# Redesigning a minibinder against an AlpA family transcriptional regulator

The target is an AlpA family transcriptional regulator from Burkholderiaceae.

Target sequence: MHPVISSLGTNLTDDRHLRPNAAAEYLGIGLSTLFKYAKYDPTFPKGIKLSTKCTVYSMRSLAEWVHSKRAA

Starting binder: PNSSYKKELERIIDMFEDYYDDLQENGKMEDVIFEFFSSYSLEQLKNFLKAAEELIEEAKKEPKSERYKILVVAYEVLKKLIEEKEKSQ

Computed backbone of the complex, before any changes:
């Protein structure tokens, strides 16, 4: 990954967090497929638990994960 | 190497509990769970159904819990998938 901290754009520390349905939409997959990746793929980003019933995903982490699949 | 289907189903249900708010959203829990289990073989689904029966017996002590609610839906989904796969044979 090549970090971009420049006058061309916003600092890369800005990150959005997505609820699972929005994360699945961002990745272009179904929610059930996201759950299968979360369960069975050890490289899939770990969710951030906001409560016992709510987990969100860093959009940056999801993007990095997709890139890692292309490099594998 | 003797993982029980009961332990595996417990892990799947634990995961669904962690995402309960999103799973419940728009009343689509059944559809999401259906798609999740749809890729398993008929034999695997039958084993999961037996495991679900055991877990429901344990969870029914707290019938208002999210765990119990998820298990009931999962049980019905497993039955539906088994029926569908048997009809296509």
């Amino acid at each position: 990954m090549h970090p971009v901290i420049s006058s061309l754009g916003t600092n890369l520390t800005d990150d959005r967090h997505l609820r699972p349905n929005a994360a699945a939409e961002y990745l272009g997959i179904g929610l059930s497929t996201l759950f299968k990746y979360a369960k069975y793929d050890p490289t899939f980003p770990k969710g951030i638990k906001l409560s016992t019933k709510c987990t969100v995903y860093s959009m940056r982490s999801l993007a990095e994960w997709v890139h890692s699949k292309r490099a594998a | 190497p003797n993982s029980s289907y009961k332990k595996e189903l417990e892990r799947i249900i634990d995961m669904f509990e962690d995402y309960y708010d999103d799973l419940q959203e728009n009343g689509k829990m059944e559809d999401v769970i259906f798609e999740f289990f749809s890729s398993y073989s008929l034999e695997q689904l039958k084993n999961f159904l037996k495991a679900a029966e055991e877990l429901i017996e344990e969870a029914k002590k707290e019938p208002k819990s999210e765990r119990y609610k998820i298990l009931v839906v999962a049980y019905e989904v497993l039955k539906k998938l088994i029926e569908e796969k048997e009809k296509s044979q």

All structures and binding outcomes here are computed from models of the complex, not measured.

## Round 1: Y19L+D22Q

In this model, Y19L+D22Q appears to leave the binder worse at binding. Binder Y19 lies against target P20, F35, T55 and Y57, hydrogen-bonding to the last, while binder D22 forms a salt bridge with target R19. Leucine lacks the hydroxyl and glutamine the charge, so either could be responsible. The variant cannot be placed reliably.

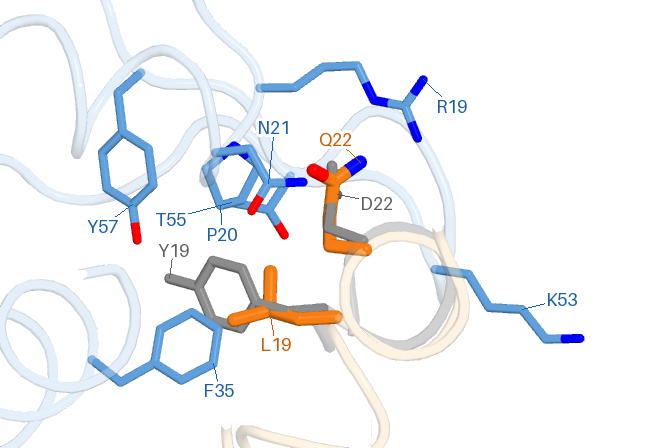
Y19L+D22Q near target R19, P20, F35 and Y57, with old side chains gray, new ones orange and target residues blue. Here and below, any dashes link polar atoms that lie close in one sampled model; the text counts only contacts that most of the models share.

## Round 2: E25Y+F36Q

Predicted binding for E25Y+F36Q is weaker than for the incumbent, the best design so far. The pair removes binder E25's charge pairing with target R19 and the ring that binder F36, in helix 2, rests on target F35 and K36. Both losses could matter, and the new binding geometry is uncertain.

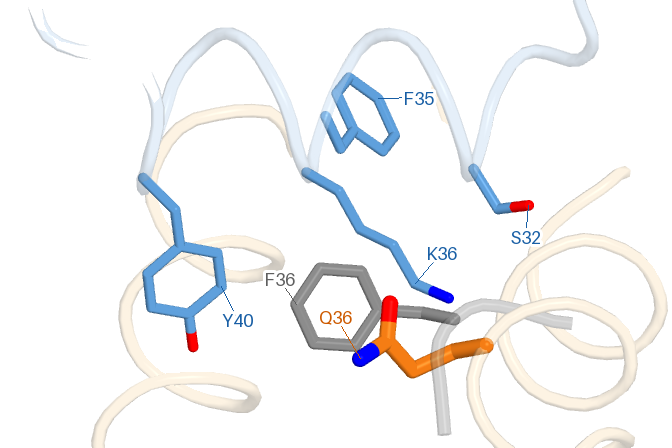
F36Q beside target S32, F35 and K36.

## Round 3: V32T

With V32T, predicted binding stays about where it is. Binder V32 nestles against target L31, S32 and F35. Threonine is similar in shape, which may explain the tolerance, but the model settles on no dependable arrangement. The incumbent keeps valine.

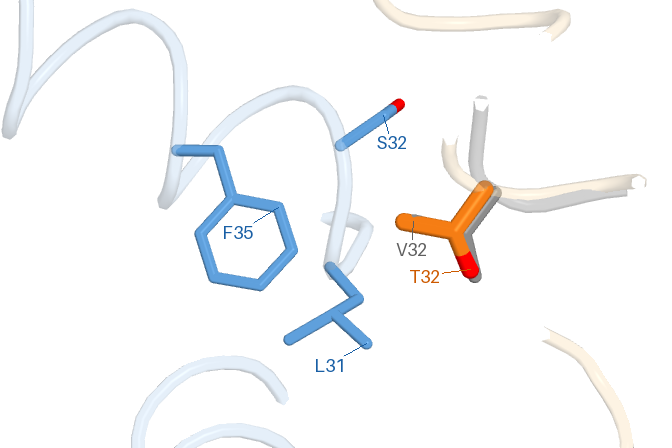
V32T with target L31, S32 and F35.

## Round 4: E8D+E35D

When E8D+E35D is introduced, modeled binding holds roughly steady. The shorter acid at binder position 8 keeps the salt bridge to target K39 but loses the hydrogen bond to target Y40. Position 35 still only grazes the target, and binder I12 gains contact with target K39. These shifts may offset each other, and neither replacement is kept.

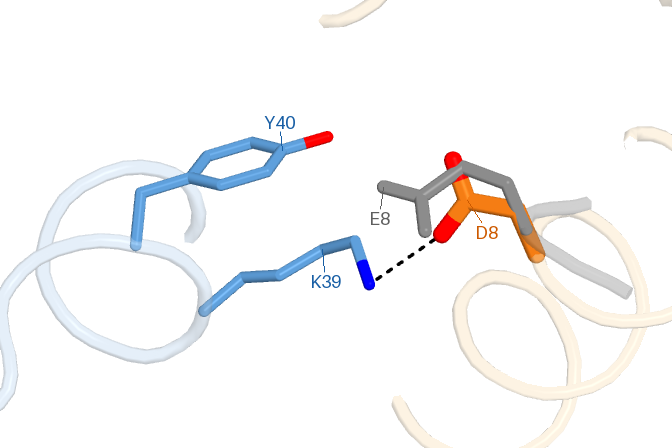
E8D next to target K39 and Y40.

## Round 5: P1S+R11D

According to the prediction, P1S+R11D binds far better than the incumbent and takes its place. Binder position 1 has no lasting target contact before or after, and position 11, in helix 1, only brushes target K39 either way. Binder D18 gains packing against target K49.

Trading a positive charge for a negative one near a lysine plausibly helps. Still, the contacts hardly explain so large a gain, and neither replacement is tested alone.

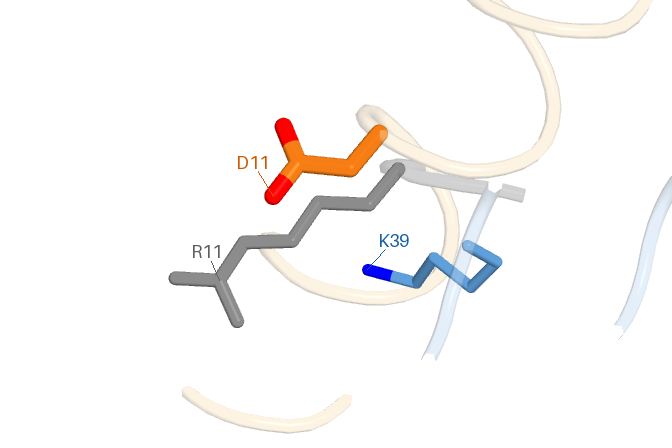
R11D near target K39.

## Round 6: F36D

F36D appears to leave the modeled binder far worse at binding, with no trustworthy placement on the target. Binder F36 covers target F35 and K36 and makes a backbone hydrogen bond with the latter. An acid might look attractive beside a lysine, but this single replacement suggests that the ring's nonpolar surface is worth much more.

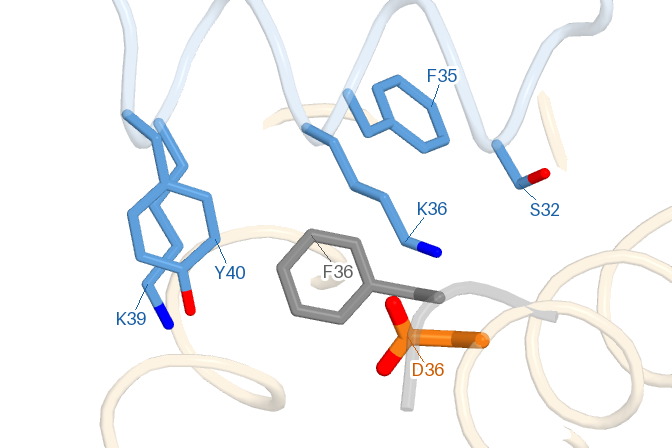
F36D among target F35, K36, K39 and Y40.

## Round 7: I12Y+F16W

For I12Y+F16W, computed binding is far weaker than the incumbent's. Binder Y12 keeps isoleucine's contact with target K39 and adds packing and a hydrogen bond with target Y40. W16 sits on target F35, as phenylalanine does.

Elsewhere, binder E35 gains contact with target S32, while binder S39 loses its hydrogen bond to target K36. The larger rings may nudge the helices out of position, though the contacts do not clearly account for the drop.

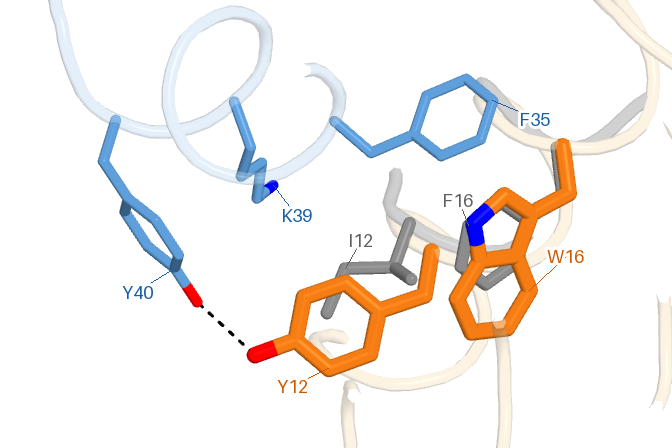
I12Y+F16W facing target F35, K39 and Y40.

## Round 8: F16K

With F16K, predicted binding goes down. Binder F16 touches the ring of target F35, whereas the lysine finds no stable partner. Binder D11 gains packing on target F35 and K39, but binder E8, M15 and D18 each lose an interaction, and binder K7 comes close to the like-charged target K39. Losing the aromatic contact seems to unsettle helix 1.

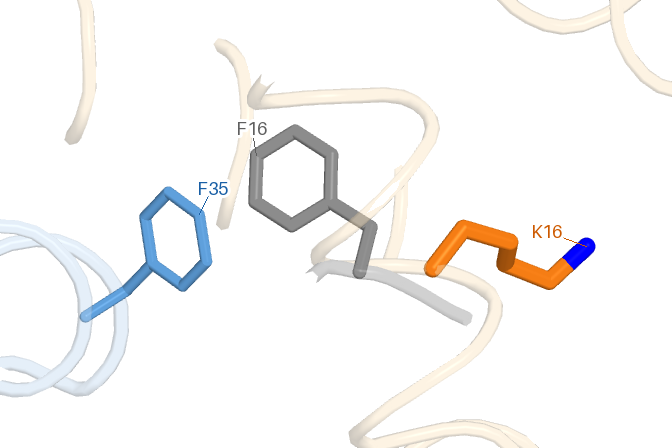
F16K beside target F35.

## Round 9: E8T+E35Q

When E8T+E35Q goes into the incumbent, modeled binding declines. Binder E8 hydrogen-bonds to target Y40, which the shorter threonine scarcely reaches. Binder Q35 gains a backbone hydrogen bond with target K36. Since round 4 tolerates losing the same bond to Y40, the removal of negative charge from a lysine-rich face is a likelier explanation, at either position.

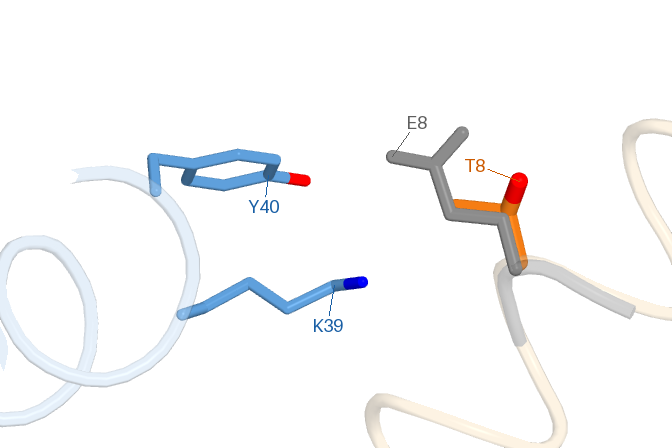
E8T near target K39 and Y40.

## Round 10: D18S+E35S

The D18S+E35S variant is predicted to bind much like the incumbent and is not kept. Binder S18 gives up aspartate's packing and salt bridge with target K49 but retains the backbone hydrogen bonds with target strand residues C54 and T55. Position 35 stays marginal, so its charge looks dispensable here. At position 18, the backbone seems to matter more than the acid.

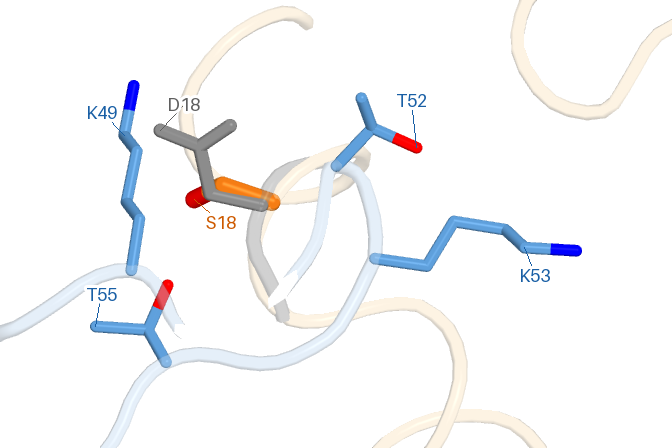
D18S with target K49, T52, K53 and T55.

## Round 11: D11P

In the model, D11P leaves the binder worse at binding. Both residues make only glancing contact with target K39, and binder E35 gains packing on target S32, so the contacts explain little. Proline removes a potentially useful negative charge and cannot donate a helical backbone hydrogen bond. Either could be the cost.

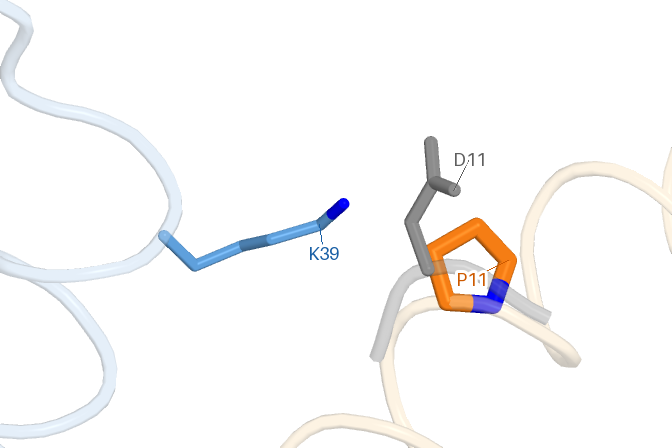
D11P next to target K39.

## Round 12: D18I+E66S

Binding for D18I+E66S is computed to be weaker than the incumbent's. Binder I18 merely skims the target, losing both the salt bridge to K49 and the backbone bonds to C54 and T55. A bulky, branched side chain may obstruct that close approach.

However, S66 in helix 4 also gives up glutamate's packing and salt bridge with target K53, so the cause is not isolated. Binder M15 loses contact with target K39 too.

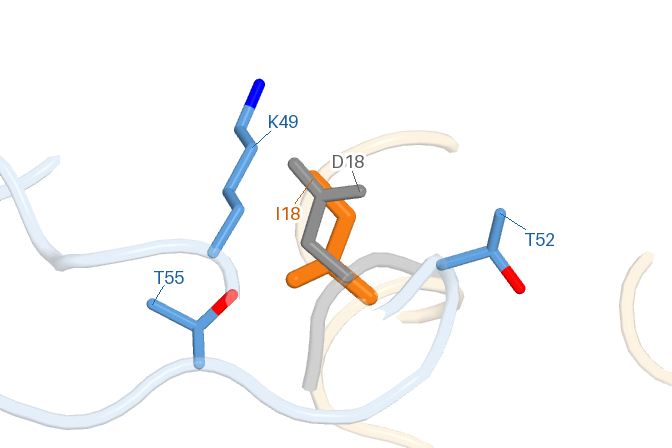
D18I near target K49, T52 and T55.

## Round 13: K61A

With K61A, predicted binding essentially stays put. This position in binder helix 3 makes no sustained target contact as lysine or alanine, which fits the outcome. The incumbent stands.

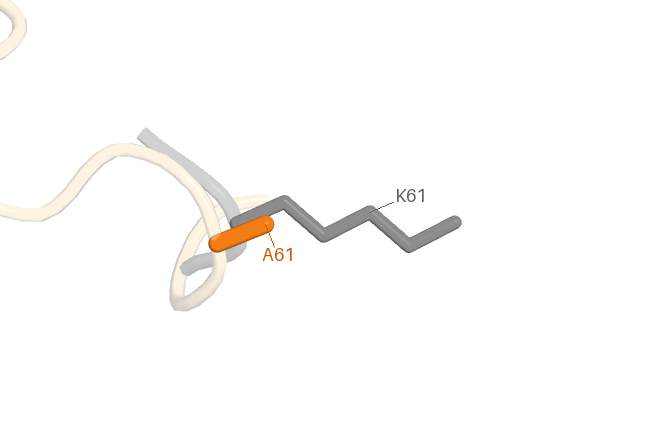
K61A, with no target residue close enough to draw.

## Round 14: Y19N

Introducing Y19N improves modeled binding, and the variant becomes the incumbent. Binder N19 keeps the packing on target P20 and F35 and exchanges tyrosine's hydrogen bond to target Y57 for one to target T55. Binder D22 gains hydrogen bonds with target N21, while binder L23 loses contact with target F35.

A compact polar side chain may let this stretch settle more favorably. Leucine, tried with D22Q in round 1, could not offer the same hydrogen bond.

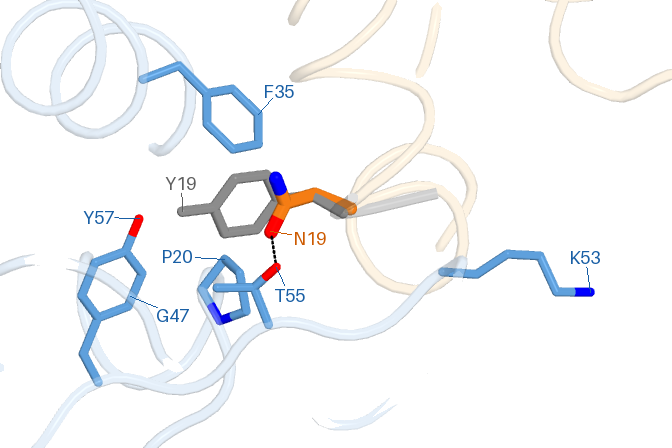
Y19N among target P20, F35, T55 and Y57.

## Round 15: N19E+F36E

The prediction has N19E+F36E binding far worse than the incumbent, with no well-defined position on the target. Binder N19's neutral amide, bonded to target T55, becomes a longer acid, and binder F36's ring no longer covers target F35 and K36. Round 6 suggests that an acid at position 36 could suffice for the drop, so N19E's effect remains unknown.

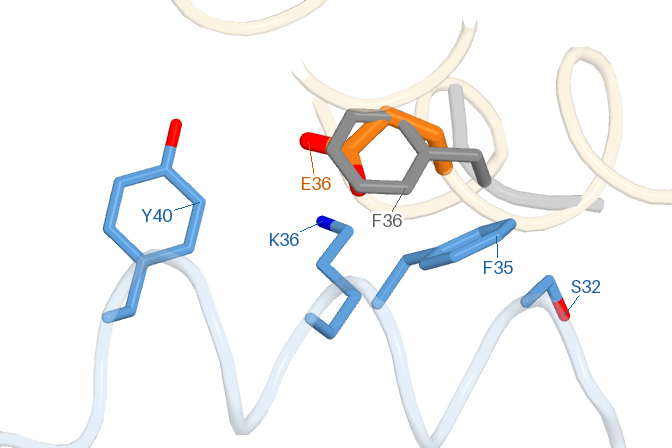
F36E near target F35 and K36, with the variant laid onto the earlier design's pose.

## Round 16: D18A+D31K

In this model, D18A+D31K appears to leave the binder better at binding, and both replacements are kept. Binder A18 loses the packing and salt bridge with target K49 but preserves the backbone bonds to target C54 and T55. Binder position 31 stays off the interface, while binder E35 gains a hydrogen bond to target S32.

Alanine is small and favors helices, which may suit this spot, but its contribution cannot be separated from D31K's.

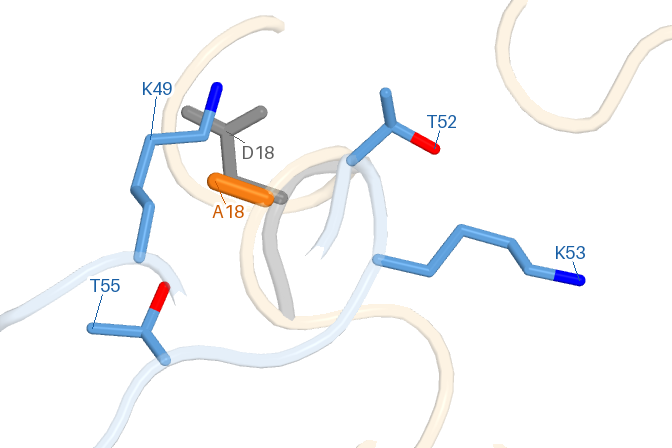
D18A beside target K49, T52, K53 and T55.

## What this target wants from a binder

The best design carries P1S+R11D+D18A+Y19N+D31K. It is predicted to bind far better than the start, with a confidently modeled interface.

Final binder: SNSSYKKELEDIIDMFEANYDDLQENGKMEKVIFEFFSSYSLEQLKNFLKAAEELIEEAKKEPKSERYKILVVAYEVLKKLIEEKEKSQ

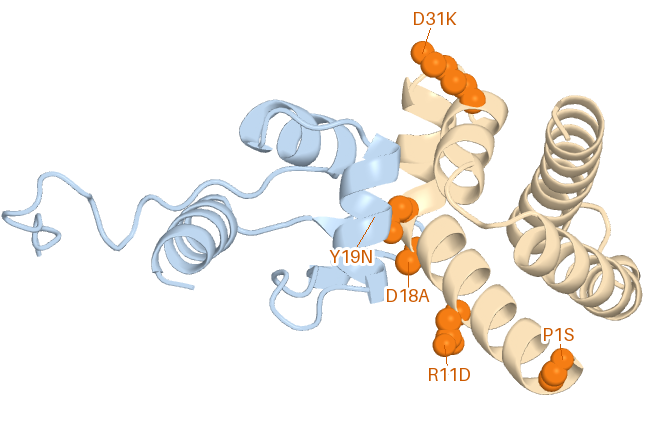
The final complex, with the target pale blue, the binder pale orange and side chains that differ from the start as orange spheres.

The predictions favor nonpolar cover over target F35, supplied by binder M15, F16, V32 and F36. Keep phenylalanine at 16 and 36, where charged replacements lower predicted binding even on their own.

They also favor close backbone contact from binder positions 18, 20 and 21 to target K53, C54 and T55. A small residue appears to suit position 18, with no need for a salt bridge, and asparagine at 19 reaches target T55.

Around this core, the favored design matches acids to the target's basic residues: binder D11 now forms a salt bridge with K39, D22 and E25 with R19, and E66 with K53. Binder E8 and Y40 hydrogen-bond to target Y40. Most of these are never tested singly, so their individual worth is uncertain.

The predictions argue against proline at binder position 11, against enlarging 12 and 16 together, and, more tentatively, against a bulky branched residue at 18.